Designing a minibinder against a QdtA cupin domain protein

The target is a bacterial sugar 3,4-ketoisomerase QdtA cupin domain-containing protein.

Target sequence: MSVGKDKKTMYYNEVKEIELPKIKDLRGNLTFLEQNNHIPFPIKRVYWIYDVPGGENRGGHAFKNTSEFIIPLSGGFTVDIKRGEKKSFFQLTQTNKGLYVPAMTWRKIGSFISNSVCLVITDTEFKDNIYIRDFMEYIKIYNTL

Starting binder, the first template: MKKKEVSSKALLLIPNQIVLRKSENAESIKKAREAFLKILKNPALIVDIDPSLSAEEQAEKIKEKLGKLKKLLNIKSVKAISDNEISIDLKS

This is the structural model for those sequences.
């Protein structure tokens, strides 16, 4: 039995929290993920944001053709999501619980706890990212989908 | 298709460290945990996130570790994007 659709389109067409495997050990816990398994895309870029000044936000934009997986590697922060006019809010504080954000999703990361590290994994290289940085432009494009 | 073994990329996440390595399947990832806990035997890029360093200093330290790992892990580039952001681009 096949669903007959692209797994990325069918399975991960919405913003979704994904719990990653956690391996317990006396020396500490290990979390891991594998491309095209725990996340529904190949890993083309890994980046992290750290030392964000208090009260500042990162990433008020949408990617036209990039999916991302956002992980609180340490500390914690919030991700404000808009898909069209629909709003949602995610507080990320556990390394083994990340947020999958598909293309054409407006998102903003903020409310960083001191010494937070925000790890982001994407399916495009930096040079291939297509940003929509104006919310009104995003809404116009989103409404044609 | 019949045999779909695809060399895959995996990340191991522990506080303030990212370990990038090649993985073939879920069993390889579980075995990587054991190797990491005892002594790493497989090629891996270990990225230490050190907030006392500038983004450019951290990027340079990562580049110093690349060597043969660049080809083995299909790493295209390591760059400081800004004062607060470091990026690693990977080939397919």
């Amino acid at each position: 039995m096949s669903v007959g659709k692209d797994k990325k389109t069918m399975y991960y067409n919405e913003v979704k929290e994904i719990e990653l495997p956690k391996i317990k050990d006396l020396r500490g816990n290990l979390t891991f993920l594998e491309q095209n398994n725990h996340i529904p895309f190949p890993i083309k870029r890994v980046y992290w944001i750290y030392d964000v000044p208090g009260g500042e936000n990162r990433g008020g934009h949408a990617f036209k053709n990039t999916s991302e997986f956002i992980i609180p590697l340490s500390g914690g922060f919030t991700v404000d999501i808009k898909r069209g006019e629909k709003k949602s809010f995610f507080q990320l504080t556990q390394t083994n619980k990340g947020l999958y954000v598909p293309a054409m999703t407006w998102r903003k990361i903020g409310s960083f706890i001191s010494n937070s590290v925000c790890l982001v994994i994407t399916d495009t290289e930096f040079k291939d990212n297509i940003y929509i940085r104006d919310f009104m432009e995003y809404i116009k494009i989103y409404n044609t989908l | 298709m019949k045999k779909k073994e695809v060399s895959s990329k995996a990340l191991l996440l522990i506080p303030n460290q990212i370990v990038l390595r090649k993985s073939e399947n879920a069993e390889s990832i579980k075995k990587a945990r054991e190797a990491f806990l005892k002594i790493l035997k497989n090629p891996a890029l270990i990225v230490d996130i050190d907030p006392s360093l500038s983004a450019e200093e951290q990027a340079e330290k990562i580049k110093e570790k690349l060597g043969k790992l660049k080809k083995l892990l299909n790493i295209k580039s390591v760059k400081a994007i800004s004062d607060n952001e470091i990026s690693i681009d990977l080939k397919s």

All structures and effects here are computed rather than measured, with each effect coming from a comparison of predicted interfaces.

1. Problem: Binder Leu13 makes a backbone hydrogen bond with target Thr31 and lies against Ile71, Leu73, Thr95 and Leu119. What does L13N do? Solution: It is expected to hurt badly. Asn13 holds no steady contact, the binder shifts, and contacts with target Glu34 and Gln35 are lost. A polar amide probably suits this largely hydrophobic patch poorly.

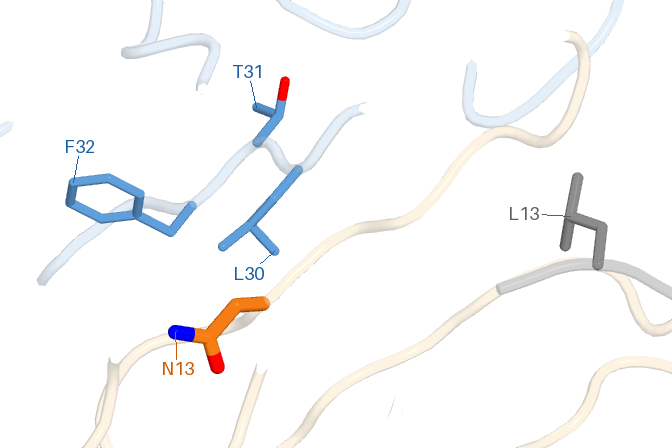
L13N near target Leu30, Thr31 and Phe32, with the old binder laid onto the new pose (old side chain gray, new one orange, target residues blue). Here and below, any dashes link polar atoms that lie close in one sampled model; the discussion ignores those that don't recur across predictions.

2. Problem: Ser8, in a binder loop, only grazes target Glu34 and Gln35. Does S8A matter? Solution: Little difference is expected, and the template stays. Ala8 still brushes Gln35, so the hydroxyl appears to contribute little.

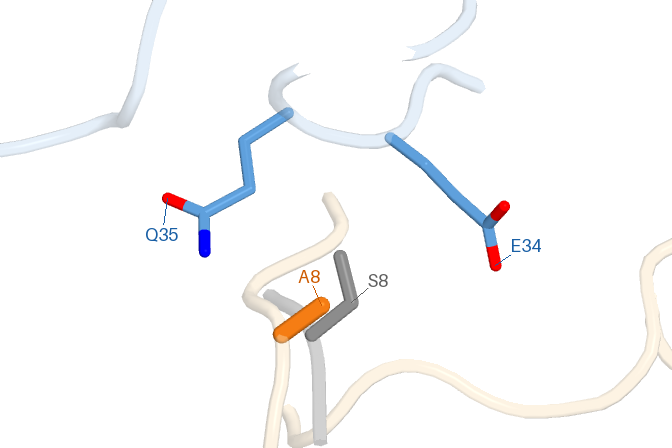
S8A beside target Glu34 and Gln35.

3. Problem: Glu85, on the binder's fifth strand, forms a salt bridge with target Arg45 and rests against Tyr47. What follows from E85A? Solution: The change is expected to be neutral and is not kept. Ala85 touches target Ile49 instead, while binder Ile81 loses target Phe126. The salt bridge seems dispensable.

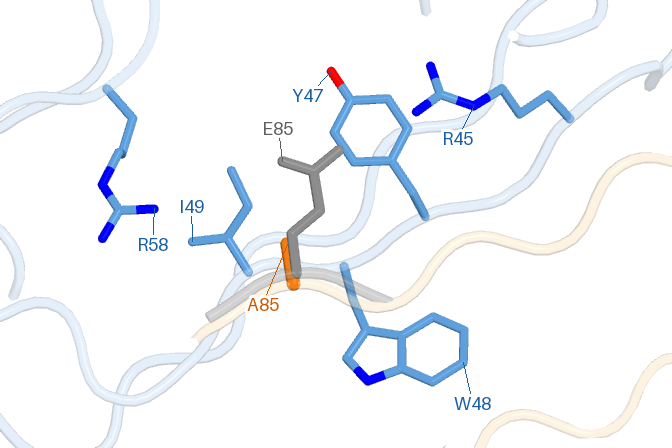
E85A with target Arg45, Tyr47 and Ile49.

4. Problem: On the same strand, binder Ile88 pairs its backbone with target Val46 and leans on Trp48. How does I88Y fare? Solution: This variant is expected to hurt severely. The binder can no longer be placed reliably, perhaps because tyrosine is too bulky for the space beside Trp48.

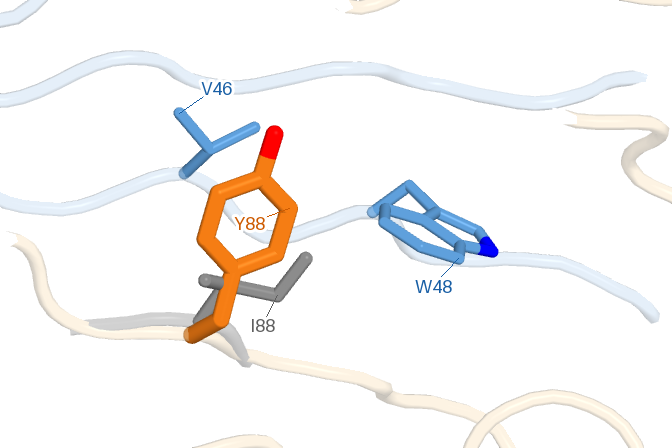
I88Y beside target Val46 and Trp48.

5. Problem: Leu13, on the binder's first strand, bonds to the backbone of target Thr31 and covers the patch around Leu73. What about L13P? Solution: Proline is expected to hurt greatly, and no dependable binding mode emerges. It lacks a backbone amide hydrogen and distorts strands, so it may spoil both pairing and packing.

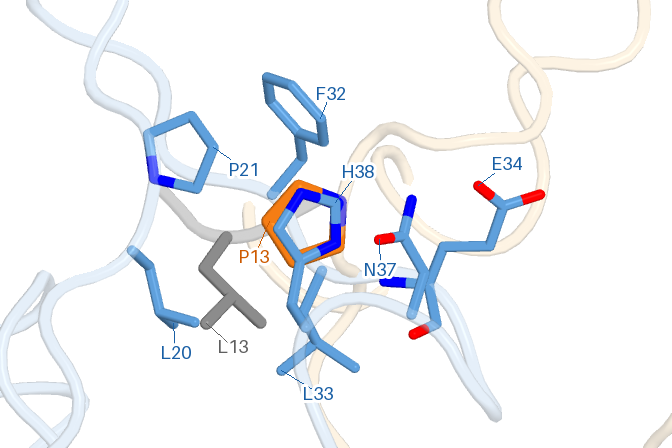
L13P laid onto the template's pose, near target Phe32, Leu33 and Glu34.

6. Problem: Binder Leu90, on the fifth strand, sits against target Ile43 and Lys44 and bonds to the latter's backbone. What does L90R bring? Solution: It is expected to hurt a great deal, leaving the binder's position uncertain. Arginine probably fits poorly because it brings positive charge to a hydrophobic contact next to a lysine.

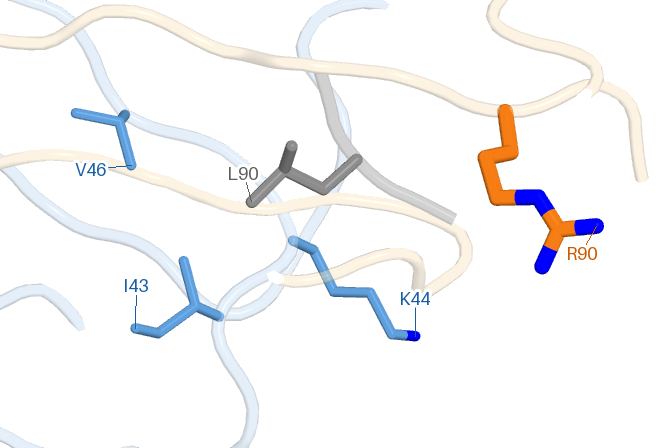
L90R laid onto the template's pose, with target Ile43, Lys44 and Val46.

7. Problem: The binder's terminal Ser92 scarcely reaches target Lys44. What is the effect of S92Q? Solution: No real change is expected, so serine stays. Gln92 does settle against Lys44, but a contact at a presumably mobile chain end may be worth little.

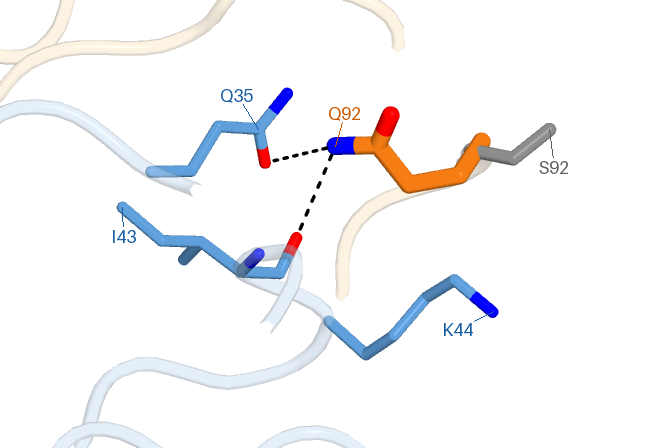
S92Q near target Gln35, Ile43 and Lys44.

8. Problem: Binder Ser87, midway along the fifth strand, hydrogen bonds to target Arg45. What happens with S87D? Solution: Aspartate is expected to hurt sharply, and the complex has no trustworthy arrangement. Although it could pair with arginine, it favors strands poorly and may crowd negative charge between binder Glu85 and Asp89.

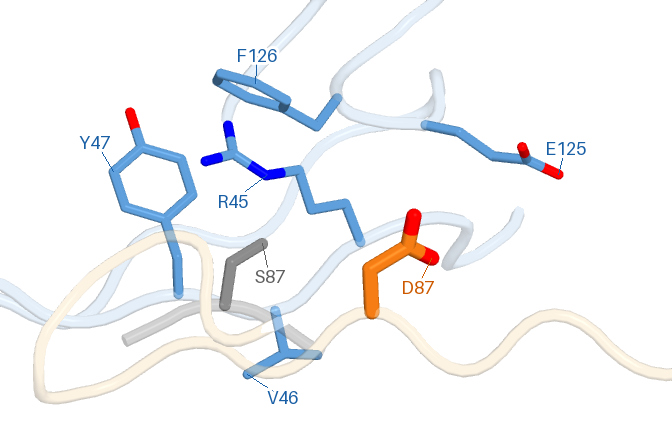
S87D laid onto the template's pose, with target Arg45, Tyr47 and Glu125.

9. Problem: Binder Leu13 contacts target Thr31, Ile71, Leu73, Thr95 and Leu119. How does L13E compare? Solution: It is expected to hurt heavily, with no reliable placement of the binder. Burying a charge is costly, and the asparagine, proline and glutamate variants together suggest that this patch wants a hydrophobic side chain on a regular strand.

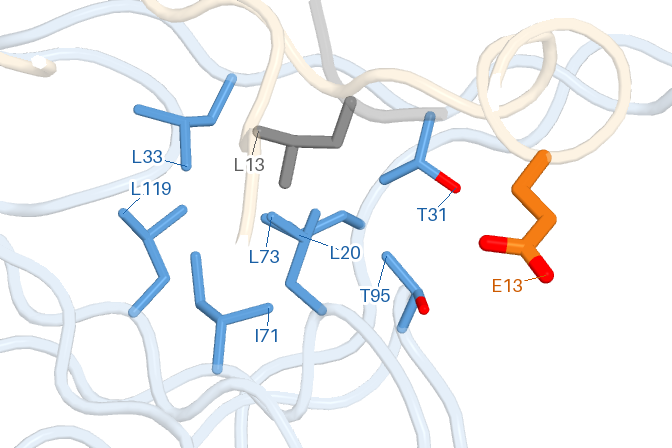
L13E laid onto the template's pose, among target Thr31, Ile71, Leu73, Thr95 and Leu119.

10. Problem: Leu11, on the binder's first strand, pairs with the backbone of target Leu33 and nestles among Leu33, Val46 and Ile121. What does L11M do? Solution: It is expected neither to help nor to hurt, and the template stands. Met11 retains those contacts and adds target Ile43, while binder Ala32 gains target Ile23. The pocket apparently accepts either hydrophobic residue.

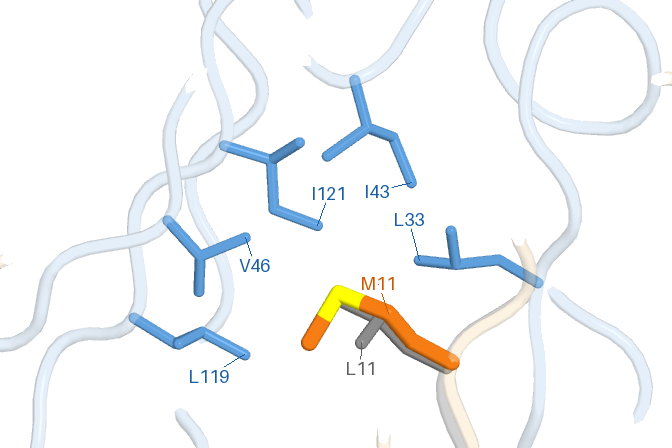
L11M among target Leu33, Ile43, Val46 and Ile121.

11. Problem: Binder Ile49, on the third strand, touches target Trp48 and Val117. Binder Asp89, on the fifth, bonds to the backbone of target Phe126 and lies against the like-charged Glu125. What comes of I49L+D89L? Solution: Together they are expected to hurt badly, and no convincing complex is modelled. Losing the hydrogen bond or reshaping the packing could be responsible, but the two changes cannot be separated.

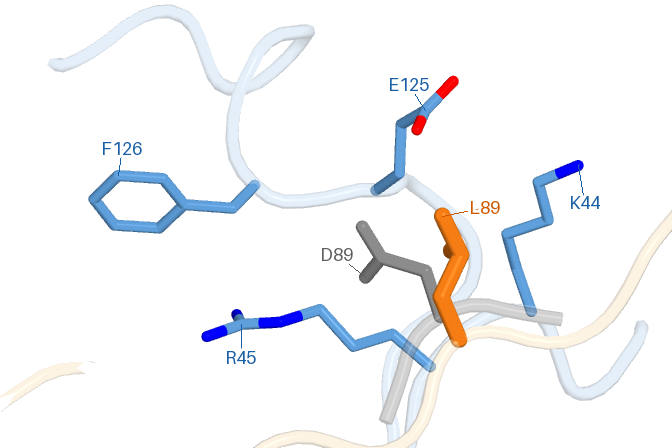
D89L with target Arg45, Glu125 and Phe126.

12. Problem: Ser23, in a binder loop, makes only glancing contact with target Glu34. How does S23D fare? Solution: It is expected to help, and this variant becomes the template. The binder shifts: its Asn16 takes over the backbone bond to target Gln35 from its Lys9, which now meets target Ser74. Asp23 has no steady target contact, so its own interactions do not explain the gain.

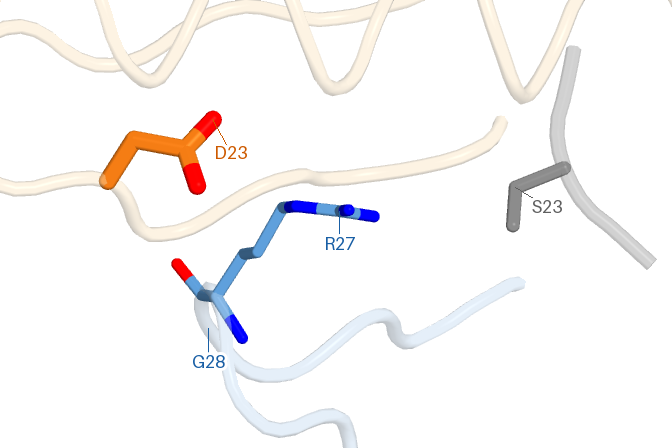
S23D near target Arg27 and Gly28, with the old binder laid onto the new pose.

13. Problem: Binder Ile86 pairs with and lies against target Trp48. Binder Asp89 now forms a salt bridge with target Arg45 besides contacting Glu125 and Phe126. What does I86V+D89P do? Solution: The pair is expected to hurt severely, and the binding mode becomes uncertain. Proline may disrupt the fifth strand while removing the aspartate's polar bonds, though neither change is tested alone.

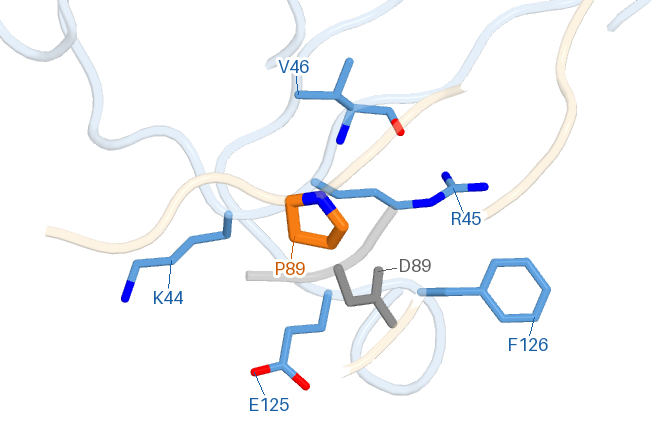
D89P laid onto the template's pose, with target Arg45, Glu125 and Phe126.

14. Problem: Asn84, in the loop before the binder's fifth strand, hydrogen bonds to target Arg58 and the backbones of Tyr50 and Asp51. What about N84E? Solution: Glutamate is expected to hurt greatly, with no dependable placement of the binder. Its longer side chain cannot donate hydrogen bonds as the amide does, which probably breaks this network.

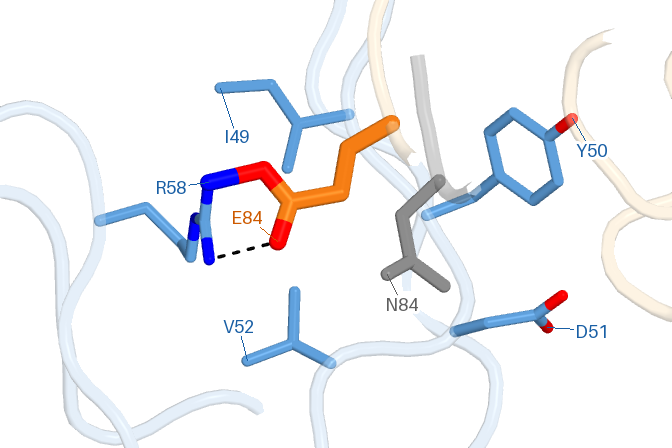
N84E with target Tyr50, Asp51 and Arg58.

15. Problem: Binder Ile88 still pairs with target Val46 and rests on Trp48. What is the effect of I88V? Solution: It is expected to hurt. Val88 retains both contacts, but the binder shifts, losing others with target Asp25, Phe32 and Ser74. With tyrosine also disfavored, the site seems to prefer isoleucine's size.

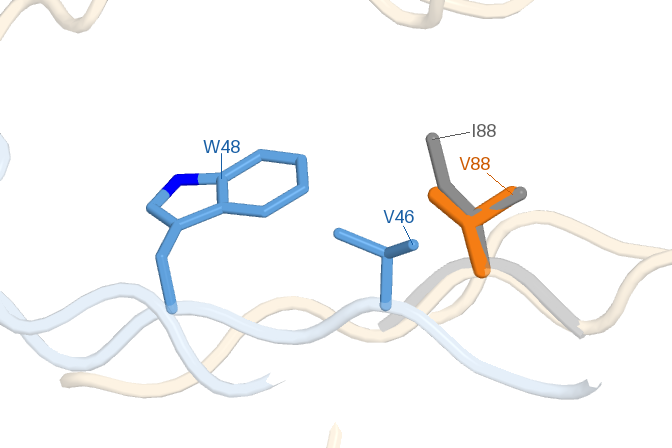
I88V beside target Val46 and Trp48.

16. Problem: Arg21, on the binder's second strand, forms a salt bridge with target Asp25 and touches Gly28 and Leu30. Binder Leu90 meets target Ile43 and Lys44. How does R21F+L90F compare? Solution: The combination is expected to help, and both changes enter the template. Phe21 retains only Leu30, while Phe90 keeps the leucine's contacts and adds target Val46. Fuller hydrophobic packing may be the reason, but neither change can take sole credit.

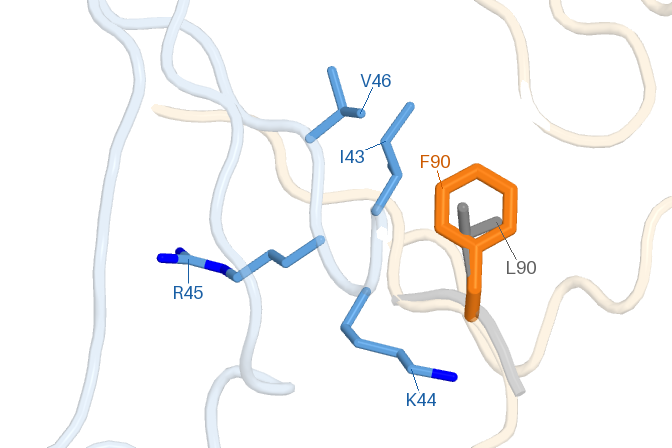
L90F with target Ile43, Lys44 and Val46.

17. Problem: Binder Lys22, just past the second strand, hydrogen bonds to target Thr95. What does K22L bring? Solution: Leucine is expected to help and is carried forward. It lies against target Lys22, Asn29, Leu30, Thr31 and Thr95 and pairs with the backbone of Asn29, to which binder Asp23 also bonds. An uncharged side chain probably settles more easily beside the target's lysine, extending the backbone pairing.

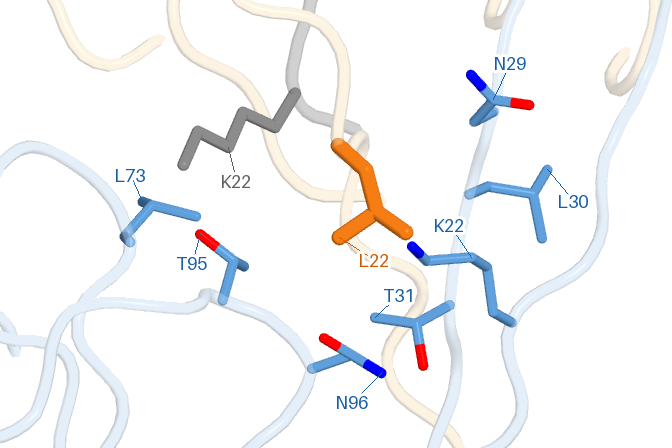
K22L among target Lys22, Asn29, Leu30, Thr31 and Thr95.

18. Problem: Lys31, in the binder's first helix, skims target Arg27, while binder Ile86 touches target Trp48 and Tyr50. What follows from K31D+I86V? Solution: The expected effect is negligible, and the template stays. Asp31 grazes target Ile23, Val86 keeps Trp48 but loses Tyr50, and the binder shifts, returning its Lys9 to target Gln35. Tolerance of valine here suggests that proline was the main trouble in I86V+D89P.

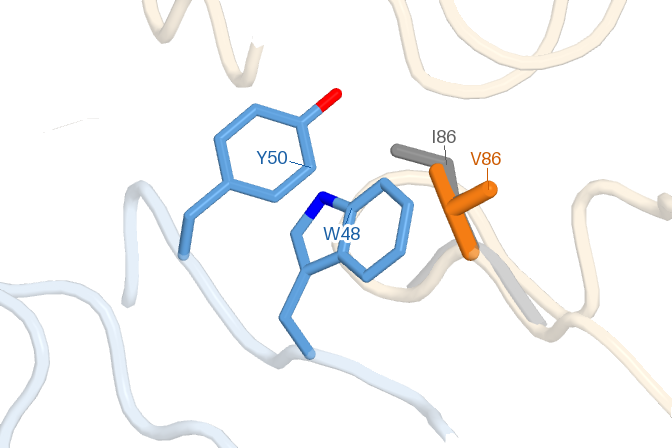
I86V beside target Trp48 and Tyr50.

The best design carries R21F+K22L+S23D+L90F, which together are expected to help greatly over the start and give a confidently predicted interface.

Final sequence: MKKKEVSSKALLLIPNQIVLFLDENAESIKKAREAFLKILKNPALIVDIDPSLSAEEQAEKIKEKLGKLKKLLNIKSVKAISDNEISIDFKS

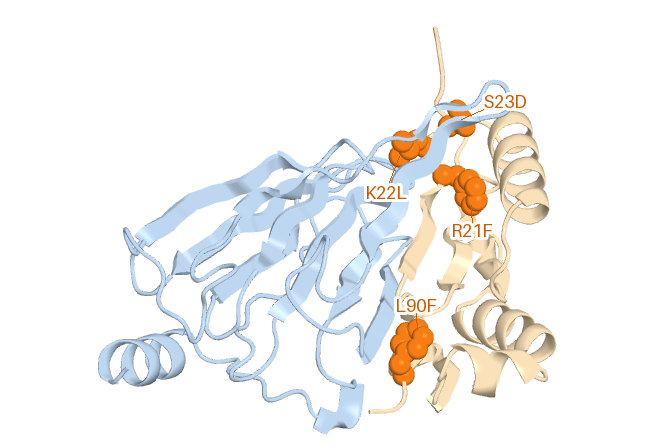
The whole final complex, with the target pale blue, the binder pale orange and side chains that differ from the start as orange spheres.

The predictions favor a binder that pairs its backbone with two target strands. Along target Lys44 to Tyr50, they favor a hydrogen-bonding asparagine at binder position 84, a branched hydrophobic residue at 86, serine over aspartate at 87, isoleucine at 88 and a large hydrophobic residue at 90. Binder Asp89 seems worth keeping, although it is only changed alongside other residues.

Along target Asn29 to Gln35, they favor hydrophobic side chains in the pocket around target Leu33 and Ile121 and on the patch around Ile71 and Leu73. Binder Leu11 and Leu13 fill these sites at the start, whereas Ile18 and Leu20 do so in the final model, with Phe21 and Leu22 extending the contact. Aspartate is favored at binder position 23, while positions 8, 85 and 92 appear tolerant.

The predictions disfavor polar or charged residues on the hydrophobic sites, proline in the pairing strands, acidic residues at binder positions 84 and 87, and a bulkier or smaller side chain at 88.